# Substitutions in a minibinder against a PASTA domain-containing protein

The target was a PASTA domain-containing protein from Streptomycetaceae, and the sequence used may represent just one of its domains.

Target sequence: MDENEAQQVANTLRRLGIRGIVSPEDLDNPNGRWRVYDSADATTRRDITDEALTVIAGRSQQGGPARGFVVPQSR

The binder was a helical miniprotein of 86 residues.

Starting design: SILKMLDDLYDKVLDMLDAIAAKVRKGELSRKEAERRREEVRELMRKYERIAEGATGPDAKDARRAFRVIAFNVRVYMQDILADAQ

In silico complex, binder last:
Amino acid sequence: MDENEAQQVANTLRRLGIRGIVSPEDLDNPNGRWRVYDSADATTRRDITDEALTVIAGRSQQGGPARGFVVPQSR
Amino acid sequence: SILKMLDDLYDKVLDMLDAIAAKVRKGELSRKEAERRREEVRELMRKYERIAEGATGPDAKDARRAFRVIAFNVRVYMQDILADAQ
């Protein structure tokens, strides 16, 4: 996703009460691909984009507030 | 460590922004009042910007990068809050 889409995702996650931080995948290339992470620390962060988008898609249908977002480990 | 301190900053700022957002959604803050609280958040961010920019040693580059990511997300959240303010 691009920067503008990442902003929309970030705002949606916050409105649902779900923690996520958006960042360029390559911190030296902000015009490149943007992803959702669990931390601002580039050395330890985990890409949670697919989990985040799945939660957003499920929530647009039901609309309930999140009470415990559990991000499963990738296979 | 400085990276831990930046993570703690982000949590603190998110708590501040969540509180502002809740009041705006309830109609308890005007746009002008929300803008004043934005300035308080900006002052806190400037303090930590100076810390990240002054960092030395092996974590200095990662600290500056982490702060810039945090600052972007704080700005986006605050813009979203103010879009709801009347």

The site spanned a target helix carrying E3, Q7, A10, N11, R14 and R15, strand residues I21 to P24 and W34, and loops that included L27, D28, A40 and D41. The binder lay across it mainly through helix 3, with helix 1 alongside near the target's R19 and I21. Nothing here was measured: every structure and every effect on binding is a computational prediction.

Each candidate carried one substitution and was compared with the working design, the best sequence up to that point.

## Q to N at position 79

Changing Q to N at position 79 left predicted affinity about the same. Neither amide held a steady contact with the target from this spot on helix 3, so shortening the side chain had little to disturb. Q79 was retained.

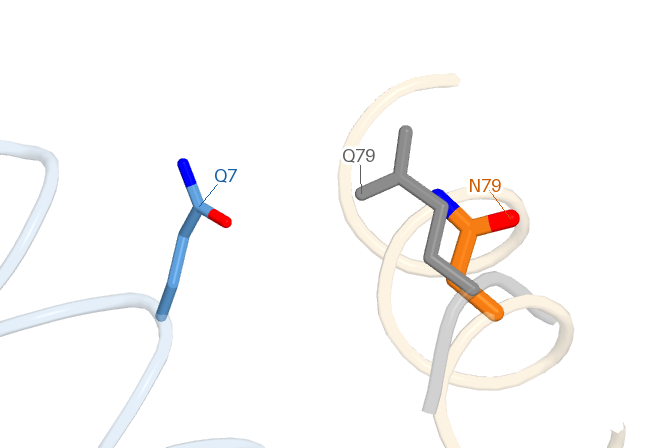
Q to N at position 79 beside the target's Q7, with the old side chain in gray, the new one in orange and the target in blue. These views use one predicted model apiece and draw its polar contacts as dashes; the discussion ignores those that don't recur across predictions.

## D to N at position 80

The candidate with D to N at position 80 ranked level with the working design. On helix 3, D80 had packed against the target's N11 and formed a salt bridge with R15. Asparagine kept the packing but lost the bridge, and the binder's V69 also lost contact with the target's A40. The charge seemed dispensable, perhaps because the binder's D84 also paired with R15. The substitution was not adopted.

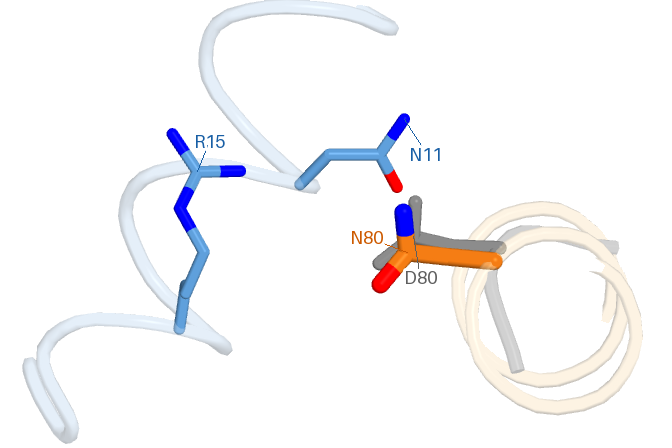
D to N at position 80, with the target's N11 and R15.

## D to N at position 18

The predicted effect of D to N at position 18 was neutral. This helix 1 aspartate had only grazed the target's R19, and asparagine made no lasting contact. So marginal an interaction probably had little to contribute, and D18 stayed.

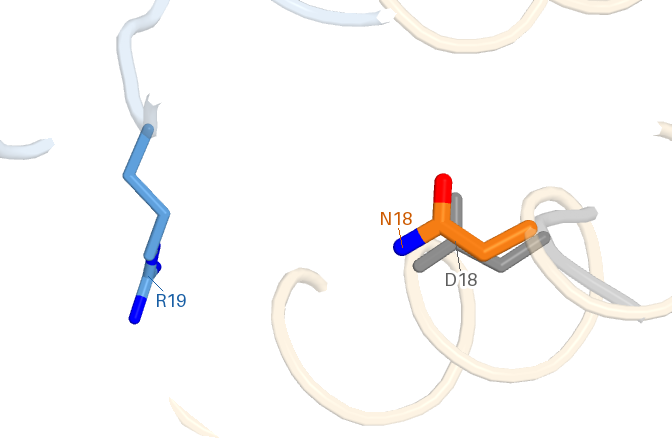
D to N at position 18, near the target's R19.

## N to F at position 73

With N to F at position 73, predicted affinity fell sharply. N73, in the middle of helix 3, had packed against the target's I21 and hydrogen-bonded to the backbone of V22. The candidate could not be placed reliably on the target, so its contacts were unknown. A phenyl ring is much bulkier and cannot supply that hydrogen bond, and either difference might have mattered. It was discarded.

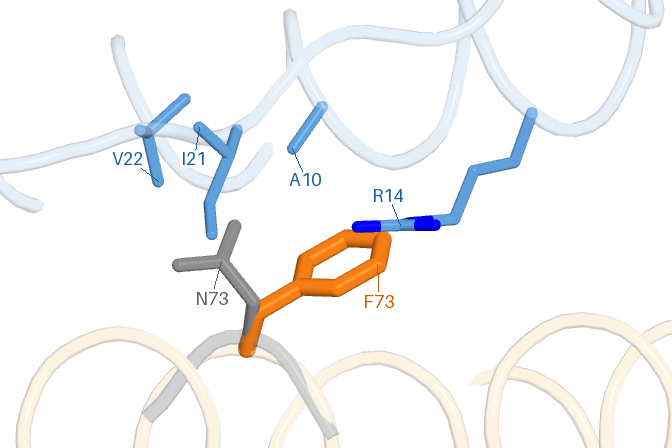
N to F at position 73, with the variant laid onto the earlier design's pose beside the target's A10, R14, I21 and V22.

## Y to W at position 77

Substituting Y to W at position 77 produced no clear predicted gain or loss. The tyrosine on helix 3 had rested against the target's R14. Tryptophan did so too, while also touching N11 and hydrogen-bonding to the backbone of A10. Either ring can lie along an arginine side chain, but the contacts did not explain why the additions brought no benefit. Y77 remained.

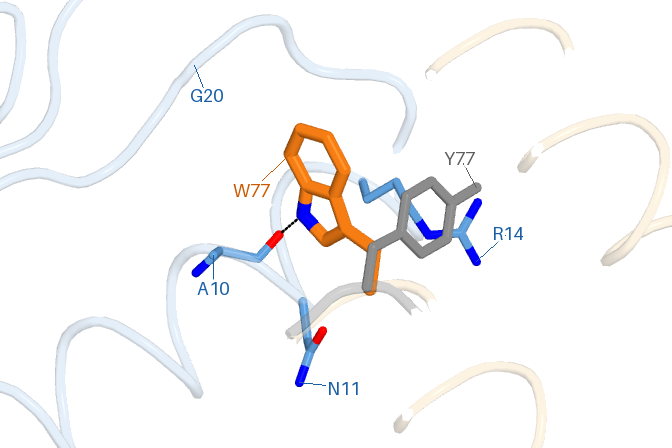
Y to W at position 77, with the target's A10, N11, R14 and G20.

## N to Q at position 73

The candidate carrying N to Q at position 73 scored far below the working design. Once more, no trustworthy pose emerged to replace the one in which asparagine met the target's I21 and V22. Glutamine offers the same amide one methylene farther out, which suggested that reach and geometry mattered as well as hydrogen-bonding ability. N73 was kept.

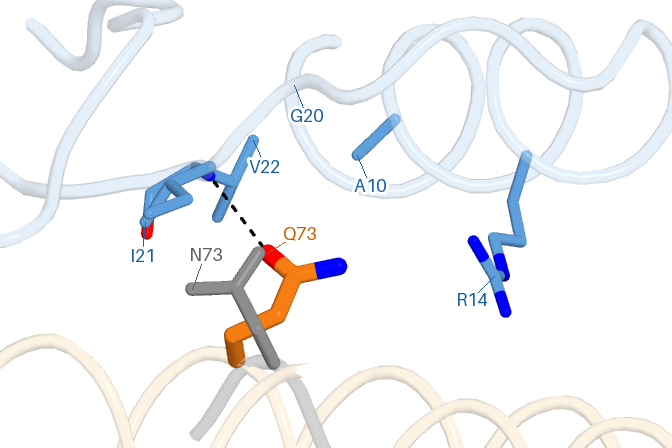
N to Q at position 73, with the target's A10, R14, G20, I21 and V22.

## A to M at position 66

Changing A to M at position 66 raised predicted affinity. From the early part of helix 3, alanine had touched only the target's A40, whereas methionine packed against both A40 and D41. Its long, flexible side chain probably covered loop surface that a methyl group could not reach. This candidate became the working design.

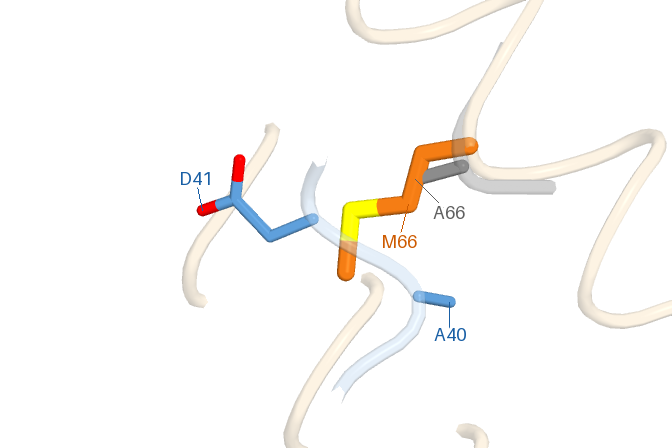
A to M at position 66, with the target's A40 and D41.

## F to V at position 72

Predicted affinity held roughly steady with F to V at position 72. The helix 3 phenylalanine had spread across the target's E3, Q7, V22 and W34, and valine retained only W34. A small nonpolar contact with the tryptophan was apparently enough, implying that the ring's wider coverage added little. The working design kept F72.

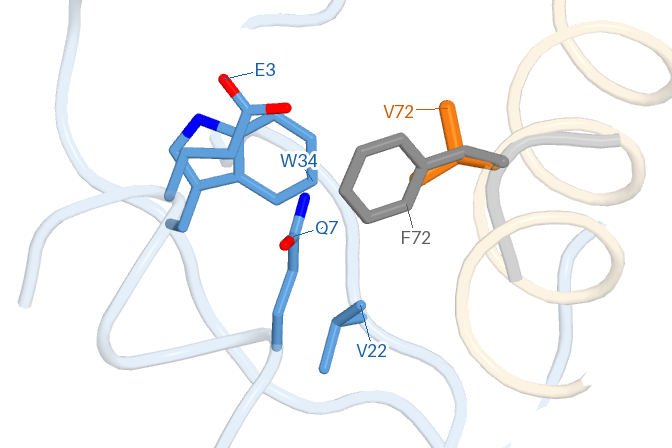
F to V at position 72, with the target's E3, Q7, V22 and W34.

## F to K at position 72

F to K at position 72 brought a predicted loss. Lysine formed a salt bridge with the target's E3 but gave up the ring's packing, including that against W34. Elsewhere, the binder's N73 gained packing against V22, while its D80 lost contact with N11. Taken with the valine result, this suggested that nonpolar contact with W34 was worth more than an ion pair with E3. Lysine was rejected.

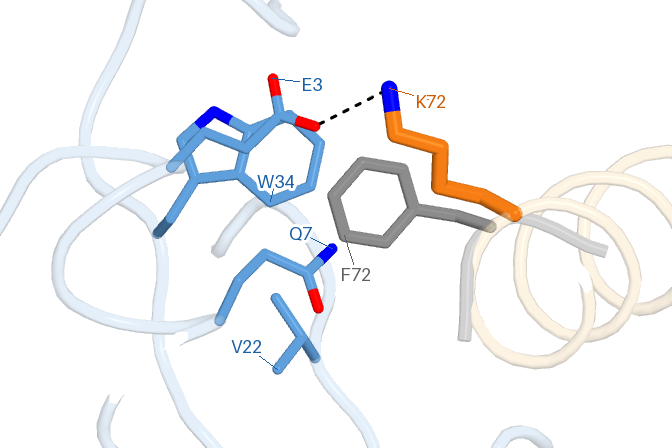
F to K at position 72, with the target's E3, Q7, V22 and W34.

## V to F at position 76

The predicted effect of V to F at position 76 was positive. Valine, one turn along helix 3 from F72, had reached only the target's Q7. The new ring packed against E3, Q7, V22 and W34, where the target's helix met its strands, and F72 relinquished E3, Q7 and V22. Farther back on the binder's helix, R68 gained packing and a backbone hydrogen bond with the target's L27, which V69 now touched too.

The patch may have been better filled from position 76, although the new L27 contacts could also have contributed. F76 joined M66 in the working design.

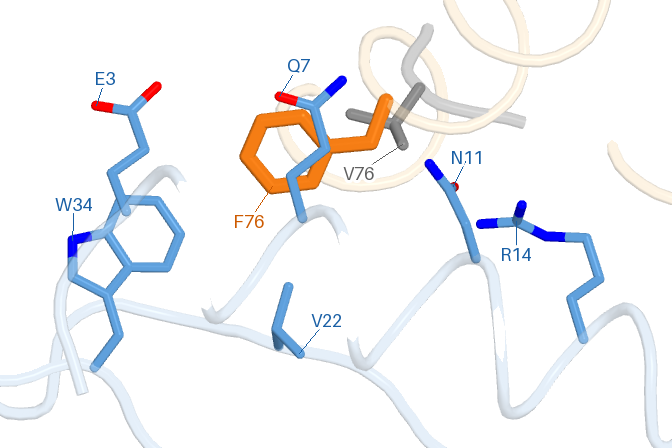
V to F at position 76, with the target's E3, Q7, N11, R14, V22 and W34.

## V to A at position 13

The candidate with V to A at position 13 ranked lower than the working design. Neither residue at this helix 1 position made steady contact with the target, so the interface offered no explanation. The smaller side chain might have loosened the packing between the binder's own helices. V13 was left in place.

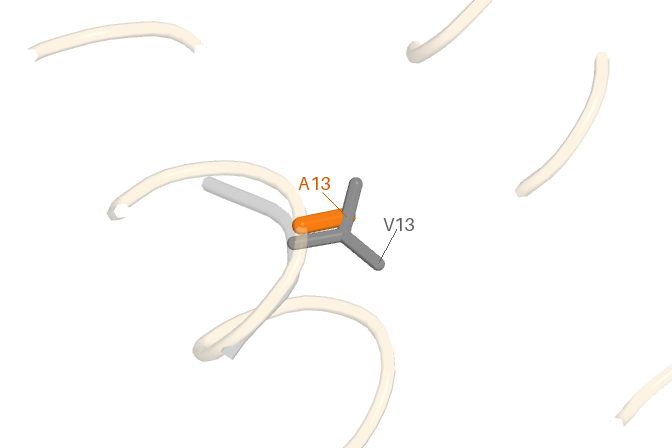
V to A at position 13, with no target residue close enough to be drawn.

## Y to L at position 10

Y to L at position 10 made little difference to predicted affinity. Like tyrosine, leucine packed from helix 1 against the target's I21. The binder's D11 regained a salt bridge with R19 seen in the starting design, while its V69 lost I21 and its I70 lost A40. An aromatic ring did not appear essential for covering I21, but leucine offered no advantage and was not kept.

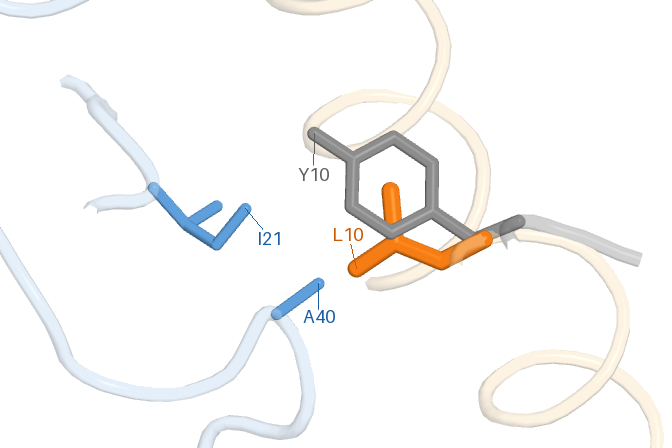
Y to L at position 10, with the target's I21 and A40.

## N to L at position 73

A large predicted loss followed N to L at position 73. Leucine still packed against the target's I21 but could not hydrogen-bond to the V22 backbone. The salt bridge with the target's D28 passed from the binder's R65 to R68, and the binder's I70 and F76 lost A40 and E3, respectively.

Leucine is close to asparagine in size, so bulk alone was an unlikely cause. All the replacements at this position were consistent with a need for a short amide set precisely against the target strand, and N73 stayed.

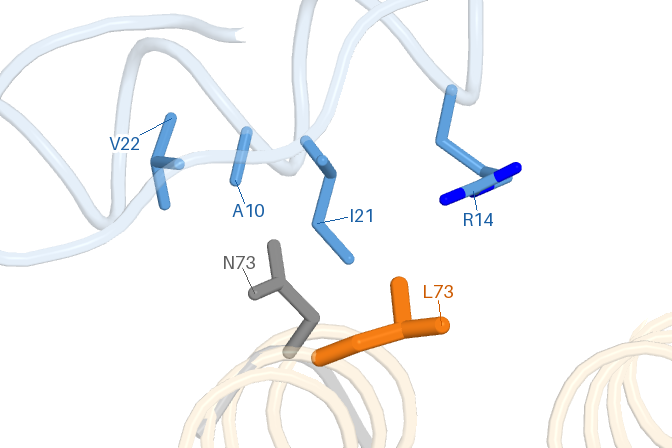
N to L at position 73, with the target's A10, R14, I21 and V22.

## Q to N at position 79, alongside M66 and F76

In this newer background, Q to N at position 79 again ranked about even with the working design. Q79 now hydrogen-bonded to the target's Q7, which the shorter asparagine only brushed. That bond seemed to be worth little, as is common for polar pairs that water can satisfy equally well. Glutamine was retained.

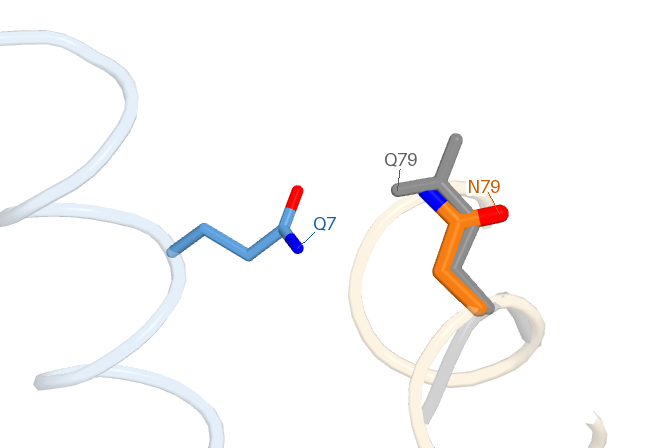
Q to N at position 79, with the target's Q7.

## L to F at position 3

There was no appreciable predicted change from L to F at position 3. Near the start of helix 1, leucine had made glancing contact with the target's D41 and T43, and phenylalanine just skimmed D41. The position probably lay too far out for added bulk to help, and L3 remained.

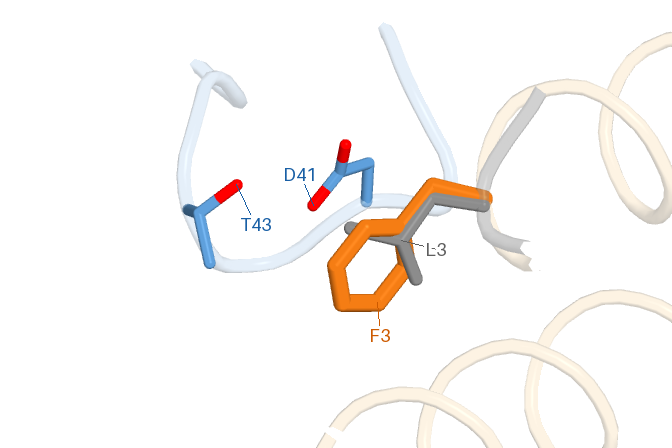
L to F at position 3, with the target's D41 and T43.

## R to G at position 75

The candidate with R to G at position 75 scored on a par with the working design. The binder's helix 3 arginine had formed a salt bridge with the target's E3, while glycine made no steady contact. As at position 72, pairing with E3 appeared to count for little. Glycine, which generally destabilizes helices, was not carried forward.

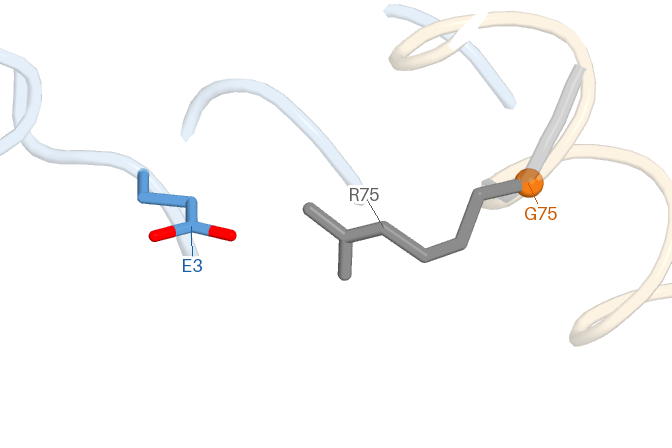
R to G at position 75 of the binder, with the target's E3.

## V to F at position 69

Predicted affinity dropped steeply with V to F at position 69. Valine on helix 3 had sat among the target's I21, S23, L27 and A40. Phenylalanine lost I21, kept the others and extended to A42 and R45. Meanwhile, the binder's R65 lost its salt bridge with D28 and came close to the target's R45, a like charge. The ring was probably too large for the space, pushing outward and unsettling its neighbor. V69 was kept.

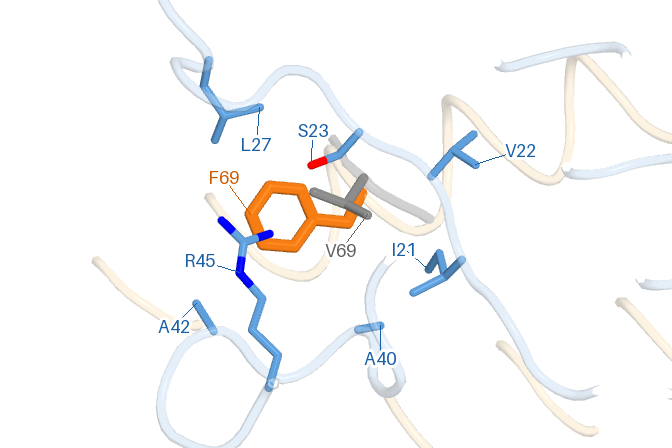
V to F at position 69, with the target's I21, V22, S23, L27, A40, A42 and R45.

## Y to I at position 10

For Y to I at position 10, the predicted effect was negative. Isoleucine still packed against the target's I21. As with leucine, the binder's D11 gained a salt bridge with R19 and its V69 lost I21, so these contacts did not explain why the isomers fared differently. Isoleucine's branching next to the backbone may have fitted helix 1 less well. Y10 stayed.

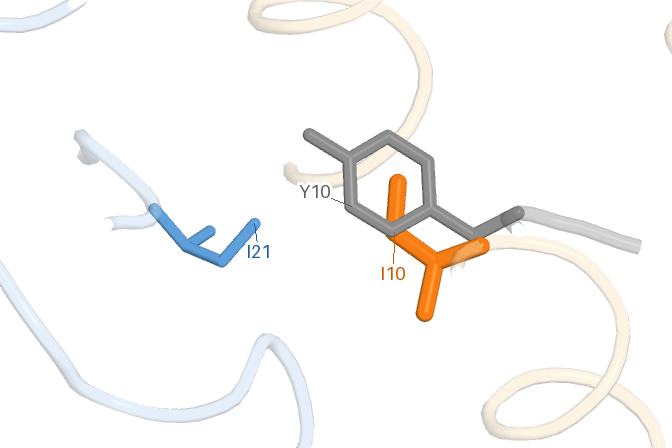
Y to I at position 10, with the target's I21.

## The resulting design

The best design overall combined A to M at position 66 with V to F at position 76. It ranked far above the starting design, and its interface was predicted with confidence.

Final design: SILKMLDDLYDKVLDMLDAIAAKVRKGELSRKEAERRREEVRELMRKYERIAEGATGPDAKDARRMFRVIAFNVRFYMQDILADAQ

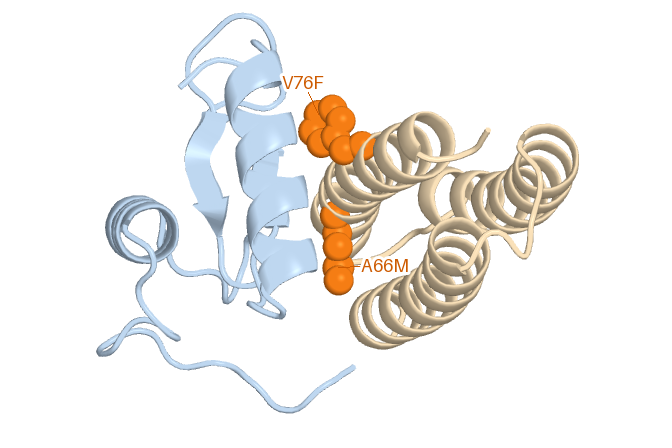
The whole final complex, with the target in pale blue, the binder in pale orange and the side chains that differ from the start as orange spheres.

## What this target wants from a binder

The predictions favored an interface carried by helix 3 and anchored by asparagine at position 73, hydrogen-bonded to the target's V22 backbone. Around it, they favored a compact valine at 69 against I21, S23, L27 and A40, a long nonpolar methionine at 66 over A40 and D41, and an aromatic ring at 76 against E3, Q7, V22 and W34. Position 72 needed a nonpolar side chain on W34, though not necessarily a large one, and 77 accepted tyrosine or tryptophan against R14. On helix 1, tyrosine or leucine suited position 10, and valine was preferred to alanine at 13.

The polar contacts from binder positions 75, 79 and 80 could each be given up with little predicted cost. The changes to avoid most were replacing N73, even with glutamine, and crowding position 69 with a ring, followed by lysine at 72, isoleucine at 10 and alanine at 13.